Mutating a minibinder against 5-hydroxyisourate hydrolase

The target was 5-hydroxyisourate hydrolase from Bdelloidea.

Target sequence: MAKTLTTHILDLSCGRPAANVPVRVENFINGEWILMPTTATKTNDDGRAFDLVPIEKWQPGRWRLIFDIDSYMPDGFFPSVTIEFCTKDTAHYHVPLLLNKFGYSTYRGS

Starting binder: GRARITIGAFEDDDGNYIVYVLVEYNESAHISVVPVNSSEPSSLVFHDPAGVLAERDVRREVERASRKFPDLDFDLEASNGRYELRVRRR

Predicted structure:
Amino acid sequence: MAKTLTTHILDLSCGRPAANVPVRVENFINGEWILMPTTATKTNDDGRAFDLVPIEKWQPGRWRLIFDIDSYMPDGFFPSVTIEFCTKDTAHYHVPLLLNKFGYSTYRGS
Amino acid sequence: GRARITIGAFEDDDGNYIVYVLVEYNESAHISVVPVNSSEPSSLVFHDPAGVLAERDVRREVERASRKFPDLDFDLEASNGRYELRVRRR
């Protein structure tokens, strides 16, 4: 199955993946953020989420990943993290979240 | 108090390492990240102008990371609150 958008959450304090973190994806269409239908709504045991956007909805555009951090790390500074990004084609995009209680980092991975 | 430093690494799906340095102090964090995918060194530079890191603790964490990630070579240069961590695959 062709990949569309994937993510991976890494808990930097312990060096382990962050499992069971709710994730949703939205596409900005005609001035509105539209929630993508997906079968995966949480990161797995390896802190990864696949199939975040169905292939028939995967298109160049303006997107955002929304992580519910409070369910995983309620004592941290961030109740949620939103990462907005643009895509220019239908290739696979990997957008990980490197997470700490008081900071985070993201980048376009592979 | 003093800051806590963590040096860690993850393998991506292509078998390359992503190496990070986390410095935690009070309710603040600094995160530095570099991909390491060859024997050519990649560099992470981080500063501690406030002196909240003890160089001894930084060197101890480098030694711990070297033991935990035997496929990686870590080399630290430290001078006047500037740290440069050079990392490469063995």
């Amino acid at each position: 199955m062709a990949k569309t958008l994937t993510t991976h959450i890494l808990d930097l304090s312990c060096g382990r993946p962050a499992a069971n973190v709710p994730v949703r994806v939205e596409n900005f269409i005609n001035g509105e953020w539209i929630l993508m239908p997906t079968t995966a709504t949480k990161t797995n045991d390896d802190g990864r989420a696949f199939d975040l956007v169905p292939i028939e909805k995967w298109q160049p555009g303006r997107w955002r990943l929304i992580f519910d951090i409070d369910s995983y790390m309620p004592d941290g500074f961030f109740p949620s993290v939103t990462i907005e990004f643009c895509t220019k084609d239908t290739a696979h995009y990997h957008v990980p979240l490197l997470l700490n209680k008081f900071g985070y980092s993201t980048y376009r991975g592979s | 108090g003093r800051a806590r430093i963590t040096i860690g690494a993850f393998e991506d799906d292509d078998g390359n390492y992503i190496v990070y340095v986390l410095v935690e102090y009070n309710e603040s964090a600094h995160i530095s990240v570099v991909p390491v995918n060859s024997s050519e060194p990649s560099s992470l530079v981080f500063h501690d102008p406030a002196g909240v890191l003890a160089e001894r603790d930084v060197r101890r964490e480098v030694e711990r990371a070297s033991r935990k990630f035997p496929d990686l070579d870590f080399d630290l240069e430290a001078s006047n609150g500037r740290y440069e961590l050079r990392v490469r695959r063995r």

All structures and binding effects described here were predicted, and none was measured.

The first mutant changed binder Glu11 to Asp, Leu22 to Gly, Glu27 to Arg and Ile31 to Phe. It scored far below the starting design and could not be placed reliably on the target. Leu22 and Ile31, on the binder's second and third strands, had both rested against target Leu12. Removing one side chain while enlarging the other may have spoiled that hydrophobic fit.

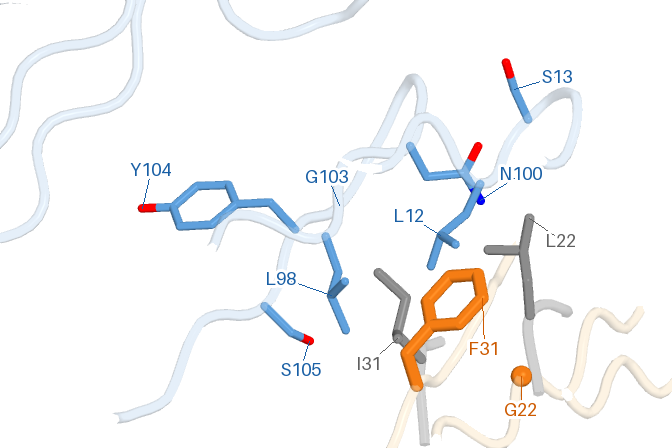
Binder Ile31 to Phe and Leu22 to Gly near target Leu12, Asn100 and Tyr104, with old side chains gray, new ones orange and target residues blue. The close-ups each come from a single predicted structure, whose polar contacts are dashed; the text follows the consensus of the predictions, so the two can differ.

Changing binder Leu22 to Phe, Ala29 to Gly and Ile31 to Trp was predicted to be very harmful, and no dependable complex emerged. The aromatic rings may have crowded target Leu12, while glycine removed the methyl group that had met target Phe102.

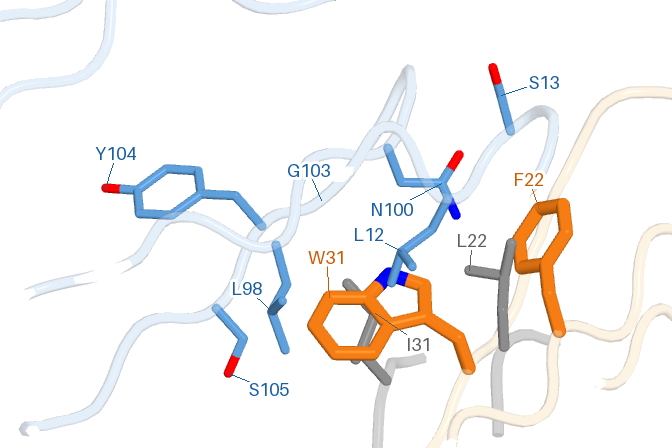
Binder Ile31 to Trp and Leu22 to Phe near target Leu12, Asn100 and Tyr104.

Binder Asn26 to Glu, Ser32 to Pro and Ala50 to Arg together left predicted affinity about the same and were not kept. Position 26 still only grazed target Phe102, and the others made no lasting contact. Gains elsewhere, including a hydrogen bond from the binder's Ile31 backbone to target Ser105, perhaps offset losses such as the bond from binder Tyr20 to the target's Leu12 backbone.

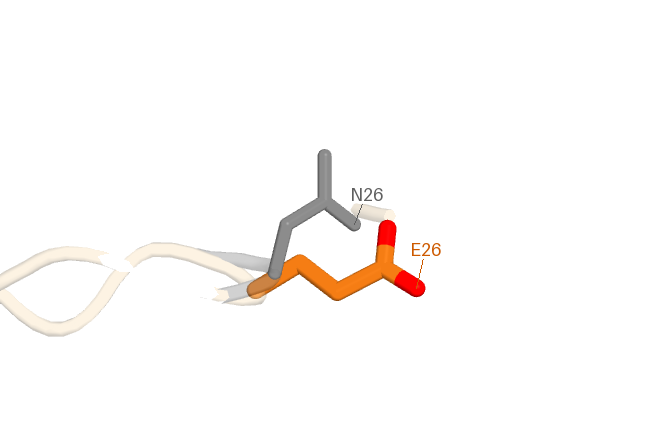
Binder Asn26 to Glu, with no target residue near enough to draw.

With binder Pro35 changed to Ile, predicted affinity increased, and this mutant became the current lead. Neither residue touched the target consistently, so the contacts did not explain the gain. Isoleucine generally suits a β-strand better than proline does and may have steadied the third strand.

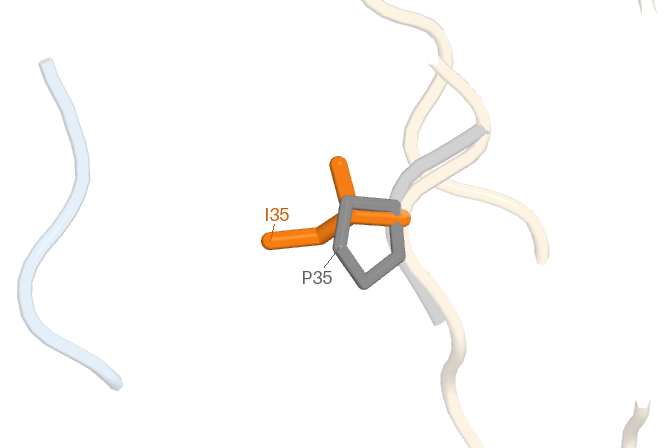
Binder Pro35 to Ile, with no target residue close enough to show.

A mutant combining binder Asp12 to Leu, Asp14 to Glu, Tyr20 to Ala and Glu27 to Leu scored far below the current lead. Its placement was uncertain. Binder Tyr20 had both lain against target Leu12 and hydrogen-bonded to its backbone, making truncation a plausible cause, although binder Asp14 had also held a bond, to target Ser110.

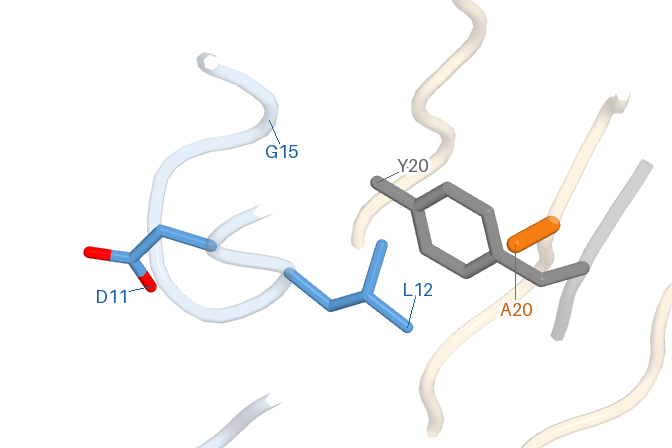
Binder Tyr20 to Ala beside target Asp11, Leu12 and Gly15.

When binder Asp12 was changed to Leu, Ile18 to Leu, Glu27 to Gly and Ala50 to Arg, the modelled interface deteriorated. Leu18 kept the contact with target Tyr107 and added target Leu98, but Gly27 scarcely reached target Phe102, and binder Glu24 lost its hydrogen bond to target Ser13. Stripping the loop of a side chain may have outweighed the added packing.

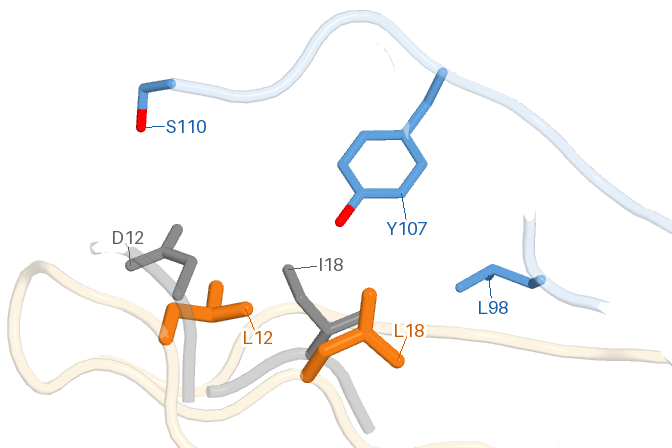
Binder Ile18 to Leu and Asp12 to Leu near target Leu98, Tyr107 and Ser110.

The combination of binder Asp12 to Lys, Tyr20 to Val, Glu27 to Lys and Lys68 to Tyr sharply decreased predicted affinity, leaving no credible binding arrangement. Valine suits a strand but lacks the reach and hydroxyl that tyrosine had offered target Leu12. The charge reversals could also have contributed.

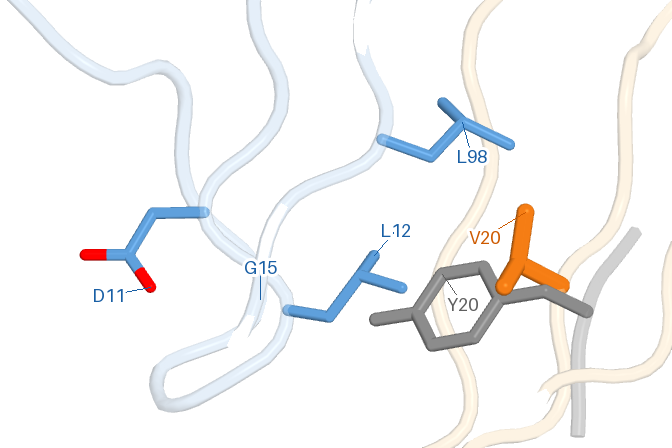
Binder Tyr20 to Val near target Asp11, Leu12, Gly15 and Leu98.

Mutating binder Arg4 to Phe, Thr6 to Leu and Ile18 to Phe was predicted to be very harmful. The binder's position on the target became unclear. Arg4 and Thr6 had only brushed the region of target Ser13, whereas Ile18 had leaned on target Tyr107, where a rigid ring may have been too bulky.

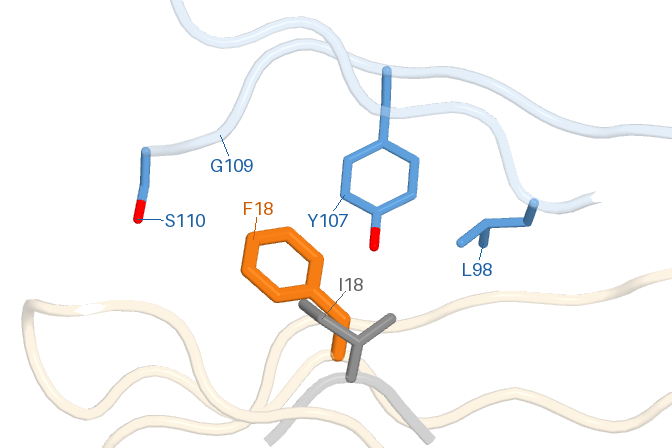
Binder Ile18 to Phe near target Leu98, Tyr107 and Ser110.

With binder Arg4 changed to Met, Phe10 to Tyr, Ile18 to Ala and Leu22 to Ile, the modelled interface deteriorated greatly. Binder Tyr10 added contact with target His8 and a hydrogen bond to target Tyr107. However, Ile22 no longer reached target Asn100, and binder Tyr20 and Glu24 lost their respective bonds to target Leu12 and Ser13. The new contacts apparently could not make up for a disturbed second strand.

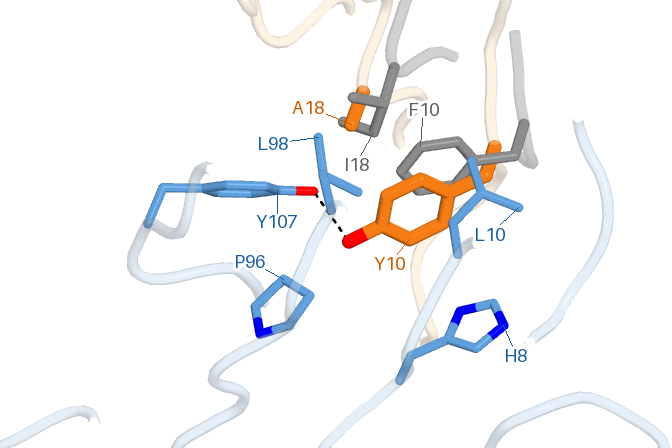
Binder Phe10 to Tyr and Ile18 to Ala near target His8, Leu10, Leu98 and Tyr107.

The next mutant, binder Phe10 to Leu, Leu22 to Val and Glu27 to Asp, scored far below the current lead. Position 10 exchanged target Leu10 and Leu98 for His8, and Val22 kept target Leu12 but lost Asn100. The same hydrogen bonds from binder Tyr20 and Glu24 disappeared, suggesting that β-branched residues at position 22 were poor substitutes for leucine.

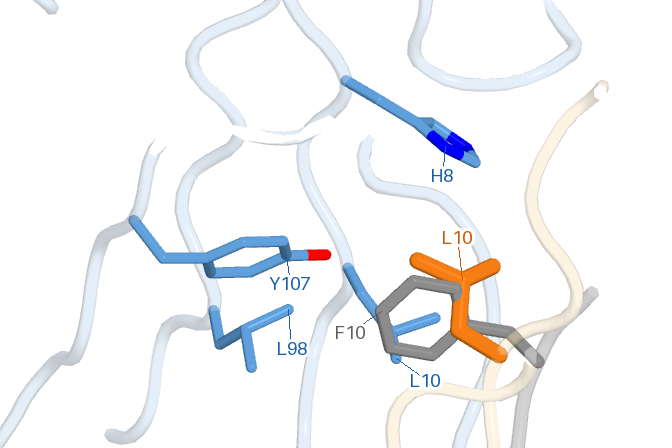
Binder Phe10 to Leu among target His8, Leu10, Leu98 and Tyr107.

After binder Asp13 was changed to Thr, Ile18 to Met, Glu24 to Ser and Ser28 to Phe, predicted affinity decreased steeply, and the complex could not be modelled with confidence. Neutral threonine could not reproduce the salt bridge to target Arg48, and serine was probably too short for the bonds Glu24 had made to target Ser13 and Asn100.

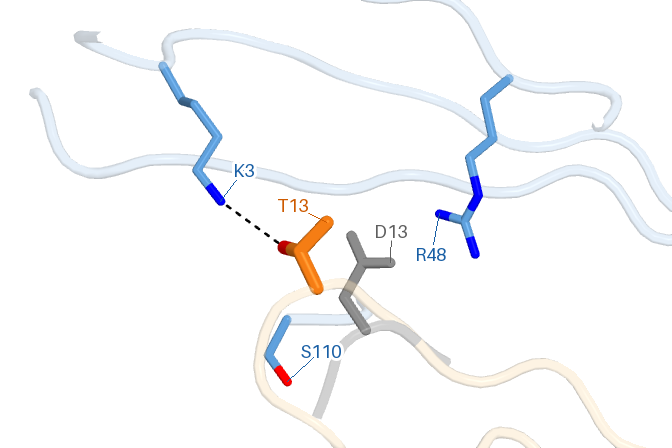
Binder Asp13 to Thr near target Lys3, Arg48 and Ser110.

Binder Asp12 to Glu, Glu27 to Arg, Val33 to His and Ser43 to Pro improved the modelled interface, and all four entered the current lead. The longer Glu12 hydrogen-bonded to target Tyr107, and His33 reached the same residue while retaining valine's contact with target Leu98. Arg27 lay against target Phe102 as glutamate had, suggesting that side-chain length mattered more there than charge, and Pro43 made no sustained contact. Closer engagement of Tyr107 was a likely benefit, though no mutation was tested alone.

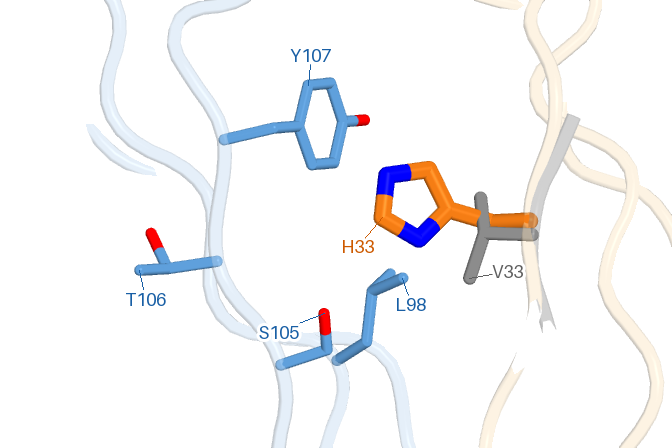
Binder Val33 to His beside target Leu98, Ser105 and Tyr107.

On its own, binder Ile31 to Ser was predicted to be harmful. Isoleucine had nestled against target Leu12, Gly103 and Tyr104, whereas serine only skimmed Leu12 and Asn100, probably leaving nonpolar surface uncovered. Binder Glu24 also lost its bond to target Asn100, and binder Ile18 its contact with target Tyr107.

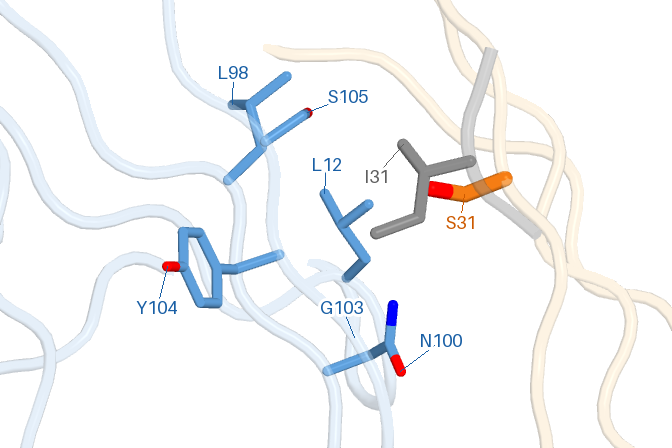
Binder Ile31 to Ser near target Leu12, Asn100, Gly103 and Tyr104.

A mutant carrying binder Asn16 to Ser, Ile18 to Val and Leu53 to Ile scored above the current lead and replaced it. Val18 met target Tyr107 as isoleucine had, and the other two positions had no regular partner on the target before or after. The contacts left this gain unexplained.

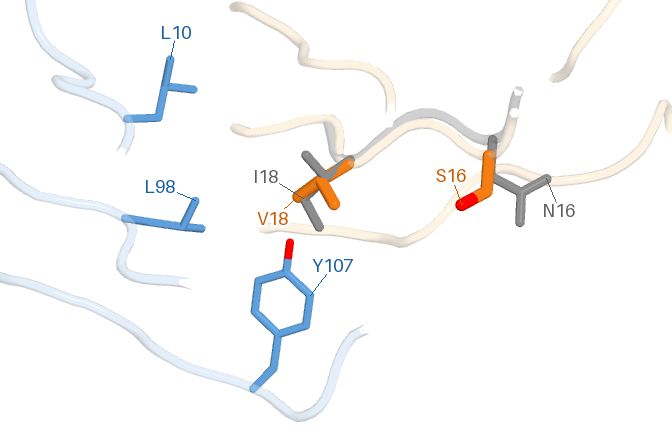
Binder Ile18 to Val and Asn16 to Ser with target Leu10, Leu98 and Tyr107.

Changing binder Ile31 to His greatly decreased predicted affinity. Histidine still touched target Leu12 and Tyr104 and formed hydrogen bonds to target Asn100 and Ser105, but it lost target Gly103. Binder Glu24 gave up its own bond to Asn100, and binder Val18 parted from target Tyr107. Taken with the serine result, this suggested a site suited to an aliphatic side chain, even when a polar one found bonding partners.

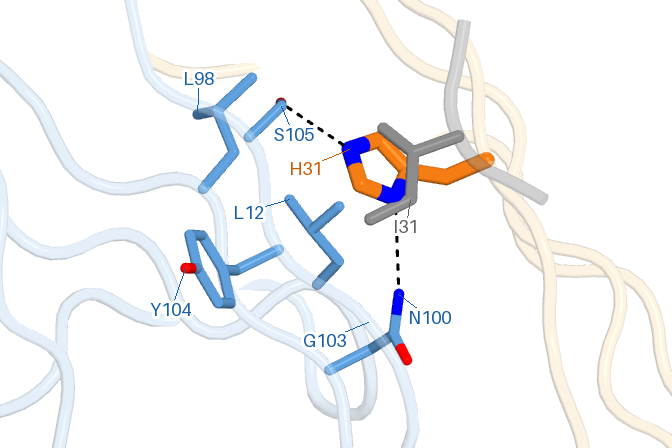
Binder Ile31 to His near target Leu12, Asn100, Tyr104 and Ser105.

With binder Glu24 mutated to Arg, the modelled interface deteriorated. Glutamate had touched and hydrogen-bonded to target Asn100, while arginine settled against target Phe102, and binder Tyr20 lost its bond to the target's Leu12 backbone. The carboxylate was probably a better partner for the asparagine amide.

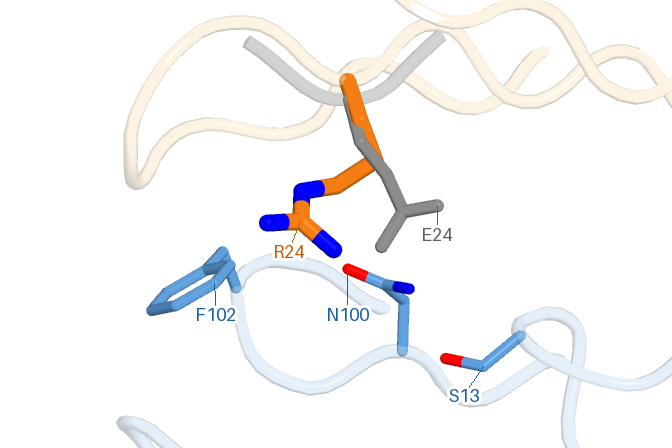
Binder Glu24 to Arg near target Ser13, Asn100 and Phe102.

The best design overall carried Asp12 to Glu, Asn16 to Ser, Ile18 to Val, Glu27 to Arg, Val33 to His, Pro35 to Ile, Ser43 to Pro and Leu53 to Ile. It scored far above the starting design, and its interface was predicted with confidence.

Final binder: GRARITIGAFEEDDGSYVVYVLVEYNRSAHISHVIVNSSEPSPLVFHDPAGVIAERDVRREVERASRKFPDLDFDLEASNGRYELRVRRR

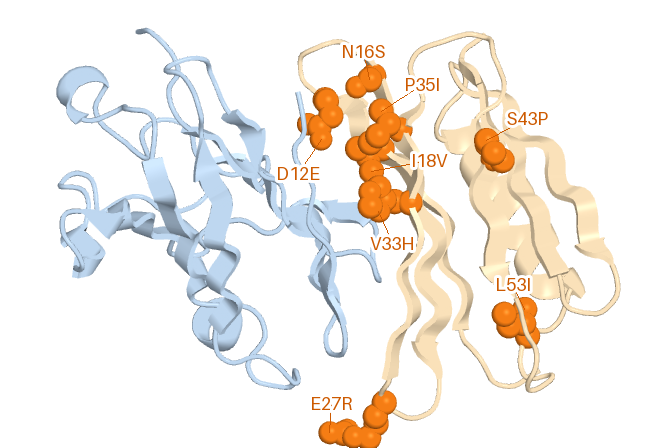
The whole final complex, with the target pale blue, the binder pale orange and side chains that differ from the start as orange spheres.

The predictions favored a binder that surrounded target Leu12 with Tyr20, Leu22 and Ile31, the tyrosine also bonding to the target backbone. The evidence was firmest for an aliphatic residue at binder position 31 and for glutamate over arginine at 24, facing target Asn100, since single mutations tested both. A second patch paired binder Phe10 with target His8, Leu10 and Leu98, and gathered binder Glu12, Val18, His33 and, in the final model, Ile35 around target Tyr107. In the binder's loops, Asp13 formed salt bridges with target Lys3 and Arg48, Asp14 bonded to target Ser110, and a long side chain at 27 covered target Phe102.

The predictions disfavored serine or histidine at binder position 31, arginine at 24 and proline at 35. Less certainly, because these came in combinations, they also argued against shrinking Phe10 or Tyr20, replacing Leu22, putting a ring at 18 or neutralizing Asp13. Added hydrogen bonds brought no net predicted gain when the contacts around target Leu12 and Asn100 were disturbed.